Scientist: The target is the phosphoribosylformylglycinamidine synthase subunit PurS, with the sequence MATVRIIITLKPGILDAAGQAVRQGLHALGYEQAGEVRVGRYVEITVPDGLPPEGIHQMCERFLANPLIEQWRFEGLDASSMAASRPRARRPRPEGRPSGRNTDQRGLH

The starting minibinder is SEIEEYNRMSRKILEAFDAAKRDPSRRNAEELLRAIEEVARRFPGPGDRQQREYFSFAVKIIFKQ

In silico complex, binder last:
Amino acid sequence: MATVRIIITLKPGILDAAGQAVRQGLHALGYEQAGEVRVGRYVEITVPDGLPPEGIHQMCERFLANPLIEQWRFEGLDASSMAASRPRARRPRPEGRPSGRNTDQRGLH
Amino acid sequence: SEIEEYNRMSRKILEAFDAAKRDPSRRNAEELLRAIEEVARRFPGPGDRQQREYFSFAVKIIFKQ
Repeated sequence: MATVRIIITLKPGILDAAGQAVRQGLHALGYEQAGEVRVGRYVEITVPDGLPPEGIHQMCERFLANPLIEQWRFEGLDASSMAASRPRARRPRPEGRPSGRNTDQRGLH
Repeated sequence: SEIEEYNRMSRKILEAFDAAKRDPSRRNAEELLRAIEEVARRFPGPGDRQQREYFSFAVKIIFKQ
């Protein structure tokens, strides 16, 4: 099992109204150095070793995010699927592992 | 496009927020909440609660009852 760490944020160009409310709240508390604020969500999910990155993308697209307005990136589903298909037995012994380092997705433009 | 519609509706939230800042009243607070809920109805998603929560807390901080 591997724990995948997922960050979900609004796509570039999408107005983050909650971020503006946060910024104004911070200014009211005296933190006027706060510039643009973008808020997002963090999700940790445990998955079987060797799950391909496309599995995470589908979870985000179908449930964890609204793909019209949000993008995501993730880590922890690491390059072991390329490297673990290596005989290093990274996985519990009959199998190995992980995907590349790319843990993001850009939704559409 | 739908992105343009989302941005238009989000600007309406910010306009209602600015109006409530200028004139803190129950009516203006209710109009702000209505604008937030309209976005959630049109573009439902997992972030809807977070948006409501941040606006709720920002109102408490900025408007100081």

Colleague: All structures and outcomes here are computed, so any change in binding is a prediction rather than a measurement.

Scientist: What does A58F/I62T do in the binder's third helix?

Colleague: It is far inferior to the starting design by the score. F58 keeps alanine's contact with target A21 and adds V22, but T62 loses isoleucine's packing on target Q24 and G25. Binder I61 also leaves target G25 and L29. The ring may wedge the helices apart, or threonine may be too small and polar; the pair doesn't separate these possibilities.

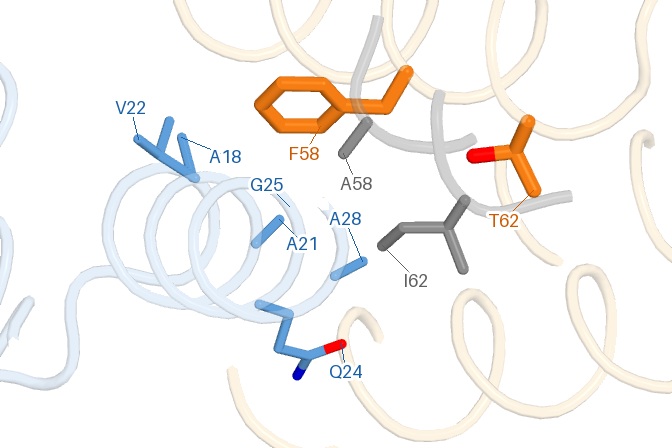
A58F/I62T near target A21, V22, Q24 and G25, with old side chains gray, new ones orange and target residues blue. Only one of the repeated predictions is pictured each time, with dashes for its possible hydrogen bonds; the text follows the consensus of the predictions, so the two can differ.

Scientist: And F55V, in the same helix?

Colleague: By the score it is superior, and becomes the running best. Phenylalanine spans target A17, A18 and A21, whereas valine rests only on A21. Meanwhile, binder I13 gains contact with target A17. A smaller hydrophobic group may let the binder settle more comfortably against these alanines.

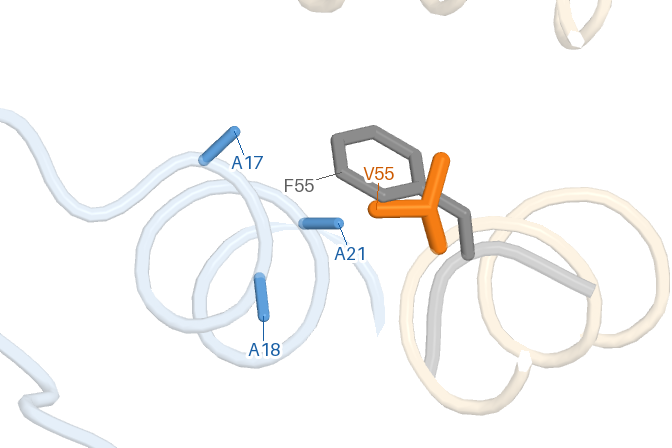
F55V beside target A17, A18 and A21.

Scientist: How does A58S fare on top of that?

Colleague: It is far inferior by the score. Serine still packs on target A21 and adds hydrogen bonds to the backbone of A21 and V22. Those helical backbone groups probably have partners already, so the new bonds may not repay squeezing a hydroxyl into a tight, nonpolar spot.

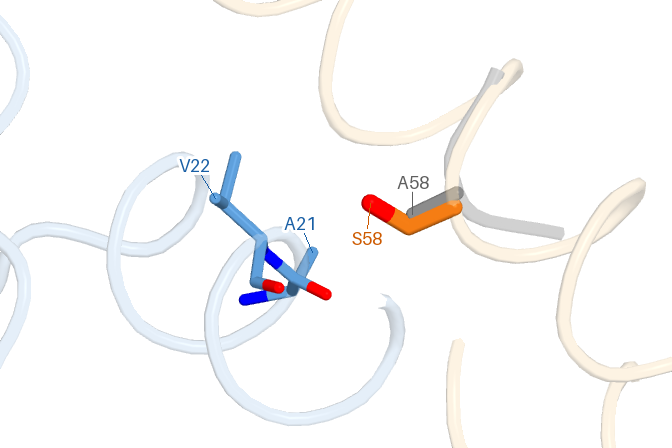
A58S beside target A21 and V22.

Scientist: What about N7W, in the first helix?

Colleague: The score makes it far inferior to the running best. Asparagine hydrogen-bonds to the backbone of target G13 and L15 and packs on L15. With tryptophan, the binder has no reliably predicted placement. A small amide suits a loop's exposed backbone, and a bulky ring presumably cannot replace it.

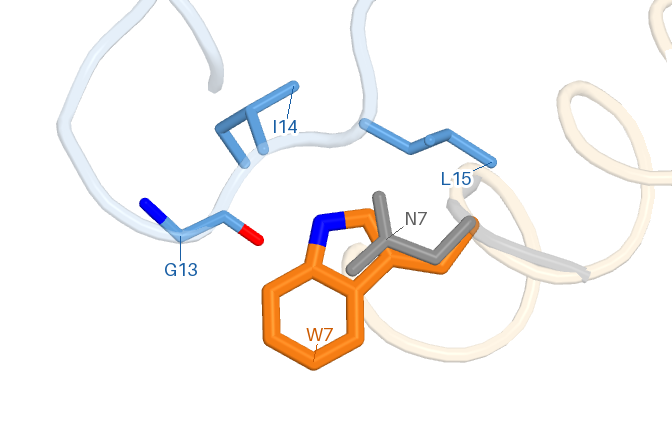
N7W, laid onto the earlier design's pose, near target G13, I14 and L15.

Scientist: And the swap I62L?

Colleague: It is inferior by the score. Isoleucine lies against target Q24, G25 and A28, while leucine only grazes Q24 and A28. The two are the same size, so isoleucine's branch nearer the backbone probably fits this surface better.

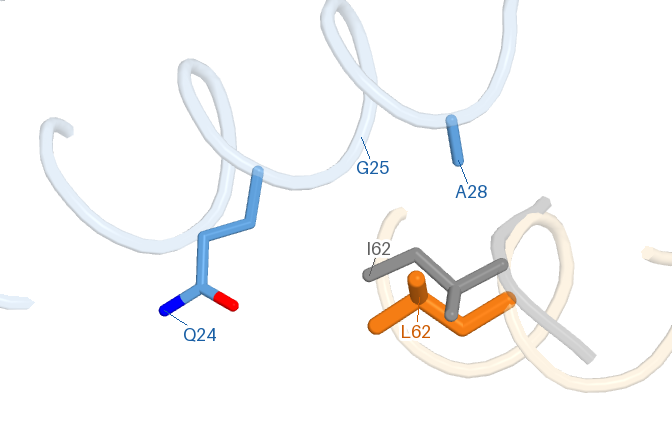
I62L beside target Q24, G25 and A28.

Scientist: What happens with F17W/Q51L?

Colleague: That variant comes out far inferior by the score. Beforehand, binder F17 packs on target A21 and Q24, and binder Q51 brushes target A17 and A18. Afterwards the docking is too uncertain to read contacts from, and neither swap can be singled out.

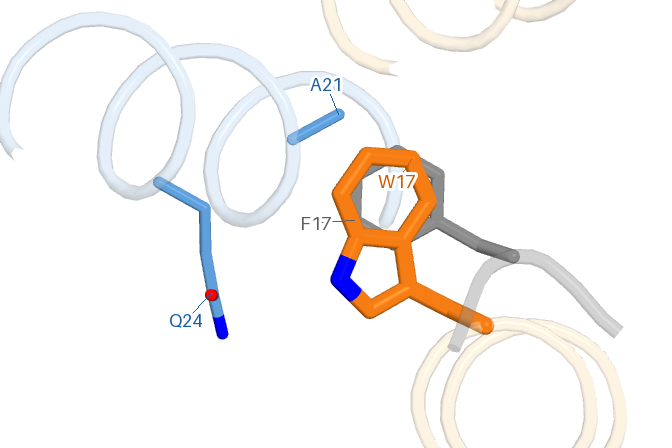
F17W near target A21 and Q24.

Scientist: And Q51L alone?

Colleague: Also far inferior by the score, so the previous drop need not come from tryptophan. Leucine packs on target A17 and A18, which glutamine only skims. The contacts don't explain the loss, though glutamine's polar tip may matter.

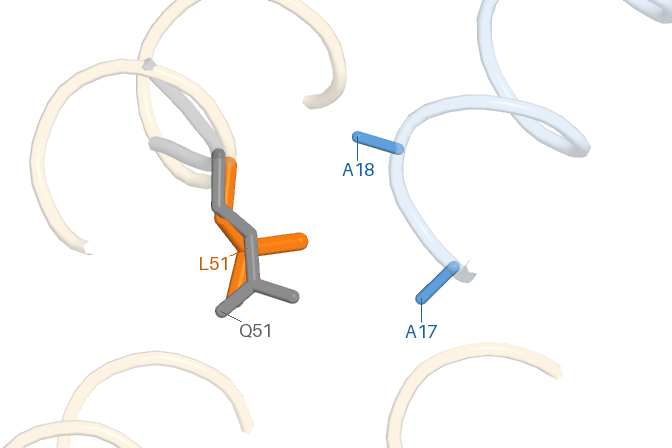
Q51L beside target A17 and A18.

Scientist: What does A58I give?

Colleague: A variant far inferior by the score. Alanine's contact with target A21 gives way to a complex with no dependable arrangement. Phenylalanine, serine and isoleucine are all larger than alanine, which suggests room for little beyond a methyl group.

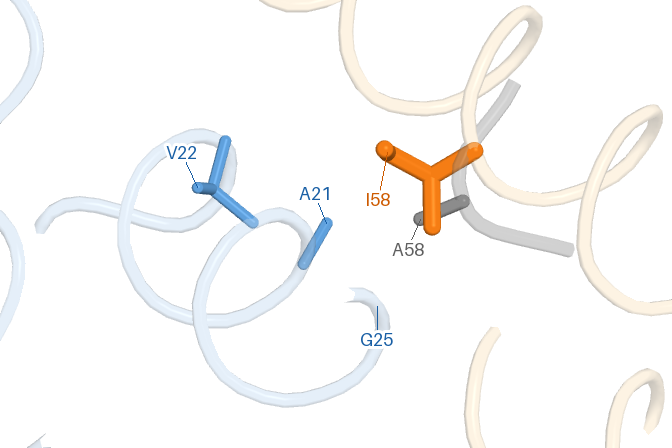
A58I near target A21, V22 and G25.

Scientist: How about I36L/Y54L?

Colleague: The pair is superior by the score and joins F55V in the running best. Position 36, in the second helix, has no lasting target contact either way. L54 keeps tyrosine's packing on target V22 and V39 and adds A18, which binder Q51 and V55 now also contact. Leucine plausibly suits this hydrophobic patch, though I36L could contribute through the binder's fold.

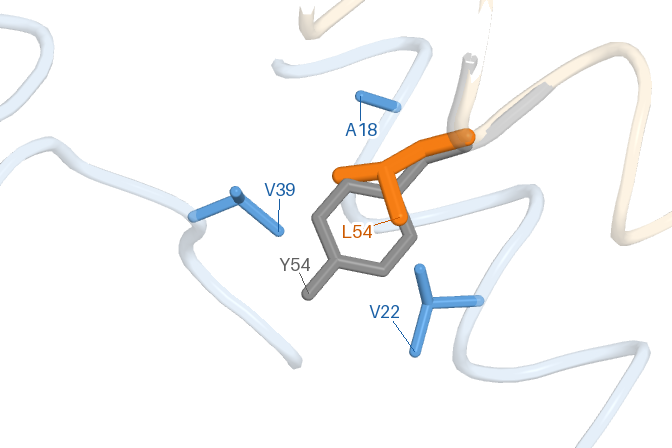
Y54L beside target A18, V22 and V39.

Scientist: What of F43Y, in the binder's loop?

Colleague: By the score, it is far inferior. Both rings only graze target N66, and binder S10 gains a hydrogen bond to the backbone of target L15. Neither observation accounts for the drop; perhaps the added hydroxyl disturbs the loop.

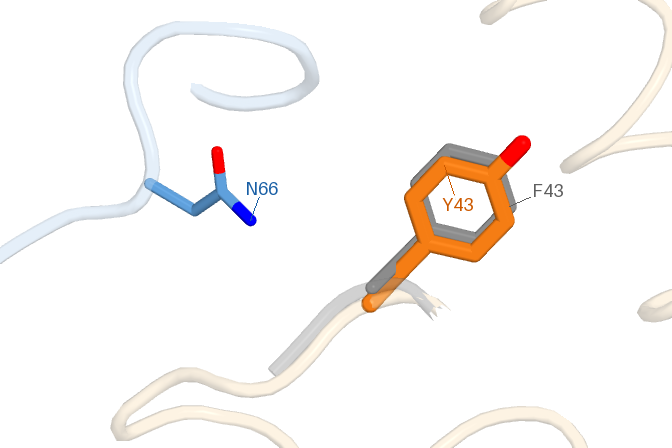
F43Y near target N66.

Scientist: And Q51M?

Colleague: It is inferior to the running best by the score. Glutamine now packs on target A18, but methionine hardly reaches it, and binder I62 loses target A28. As with leucine, a nonpolar group replaces the amide, hinting that polarity is useful here.

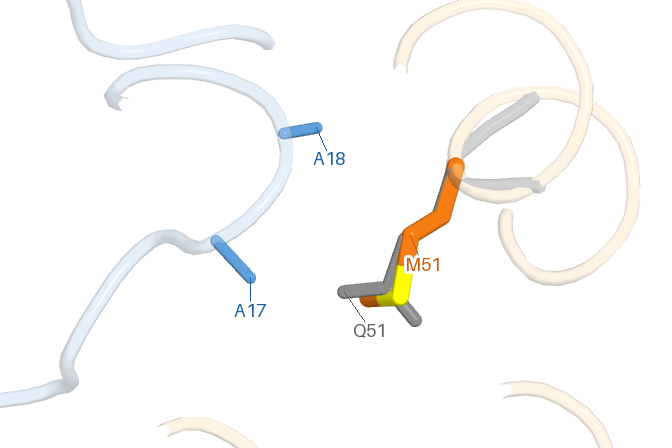
Q51M beside target A17 and A18.

Scientist: Where does L14A/Q50E land?

Colleague: Far inferior, by the score. Binder L14 covers target L15, A17 and Q20, while alanine just brushes the last two. Binder Q50 hydrogen-bonds to the backbone of target G40; glutamate, lacking the amide's donor, loses that bond and only grazes target R41. Binder P44 also loses its backbone hydrogen bond to target N66. Either swap could be responsible.

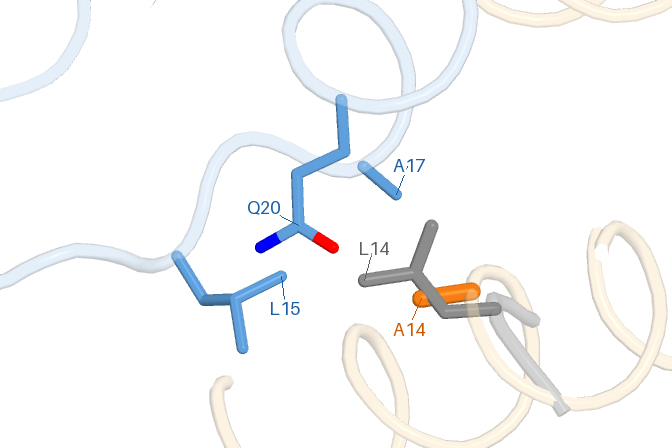
L14A beside target L15, A17 and Q20.

Scientist: What about E2A/S10A, in the first helix?

Colleague: This variant is superior by the score, and both swaps carry forward. A2 gives up glutamate's faint touch on target L68, while A10 packs on target L15 as serine does. Binder N7 gains packing on target I14 and L15, and binder F43 on target L68. Alanine favors helices and suits a leucine neighbor, which may help, but the credit belongs to the pair.

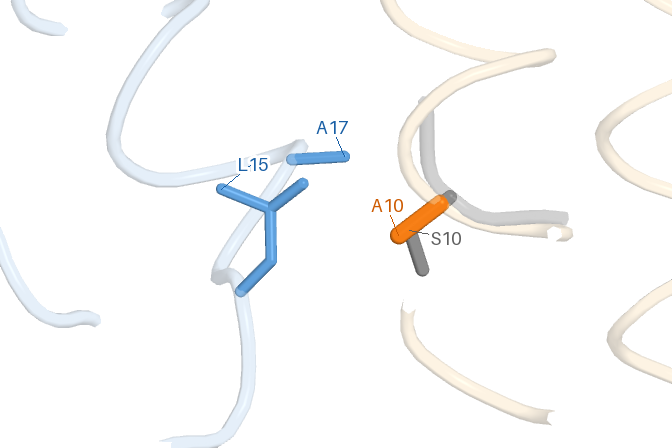
S10A beside target L15 and A17.

Scientist: And I3A/R49V?

Colleague: It is about level with the running best by the score, so it isn't kept. Alanine retains only a trace of isoleucine's packing on target I14, and position 49 has no stable target contact either way. Binder P46 and Q50 pick up target R41 while other contacts lapse, with no evident net benefit.

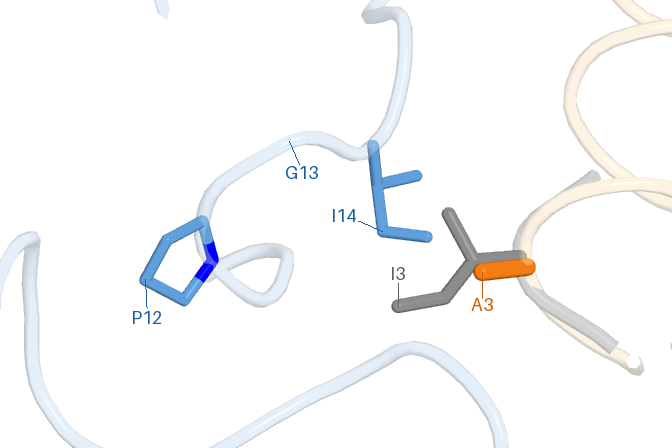
I3A near target P12, G13 and I14.

Scientist: How does R11I/Q51I do?

Colleague: The score puts it far inferior. Arginine's long side chain packs on target L15, which isoleucine scarcely reaches, and binder N7 loses its packing on target I14 and L15. I51 keeps the contact with target A18. The result fits the pattern for nonpolar swaps at 51, but R11I may share the blame.

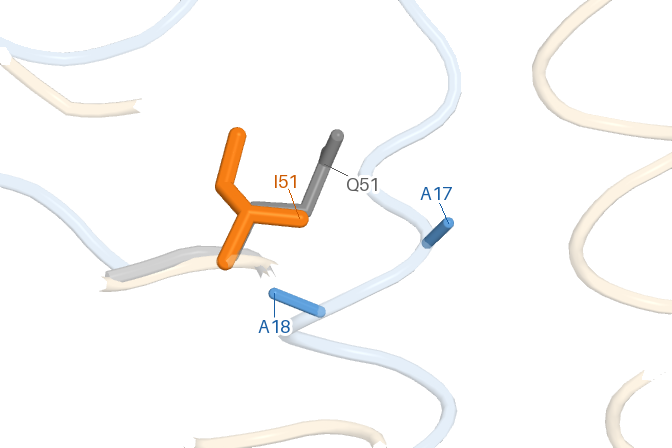
Q51I beside target A17 and A18.

Scientist: What about I3A by itself?

Colleague: It is essentially unchanged by the score, and the running best stands. Contact with target I14 fades at position 3, and binder N7 stops packing on it too. Isoleucine's bulk seems dispensable at this end of the helix.

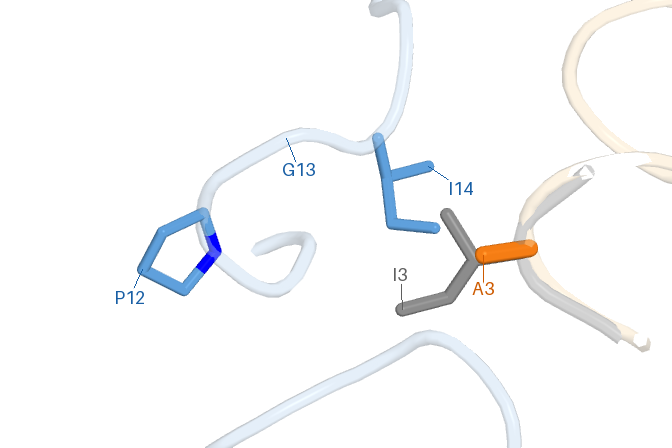
I3A alone, near target P12, G13 and I14.

Scientist: And M9L/L33D?

Colleague: Roughly equal by the score, and not carried forward. Neither position, in the first and second helices respectively, holds a target contact before or after. Binder Q50 gains target V39 and binder F43 loses target L68. Lying outside the interface may be why the swaps matter little.

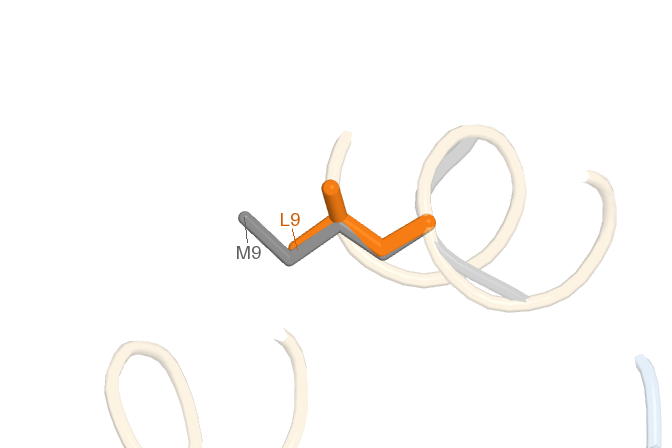
M9L, with no target residue close enough to be drawn.

Scientist: Which design is best overall?

Colleague: The one carrying E2A/S10A/I36L/Y54L/F55V. It is far superior to the start by the score, with a confidently predicted interface. Its sequence is SAIEEYNRMARKILEAFDAAKRDPSRRNAEELLRALEEVARRFPGPGDRQQRELVSFAVKIIFKQ

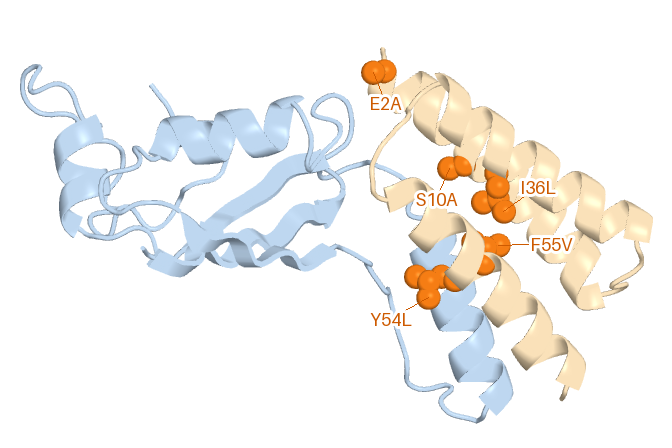
The final complex, with the target pale blue, the binder pale orange and side chains that differ from the start as orange spheres.

Scientist: So what does this target want from a binder?

Colleague: The predictions favor compact hydrophobic side chains against the target helix running through A18, A21, V22, G25 and A28. In the binder, that means leucine at 54, valine at 55, alanine at 58 and isoleucine at 62, supported by I61.

Along target I14 through Q24, the favored design lays down binder Y6, A10, R11, L14 and F17, though none is tested alone. Binder N7 and Q50 supply amides that hydrogen-bond to target backbone, at G13 and L15 and at G40 respectively. Glutamine is also preferred at 51, and phenylalanine at 43, near target L68 and I69.

The predictions argue against anything larger than alanine at 58, tryptophan at 7, tyrosine at 43, leucine at 62 and nonpolar replacements at 51. Position 3 tolerates trimming. Extra contacts alone are a poor guide, since close fit appears to matter more on this surface.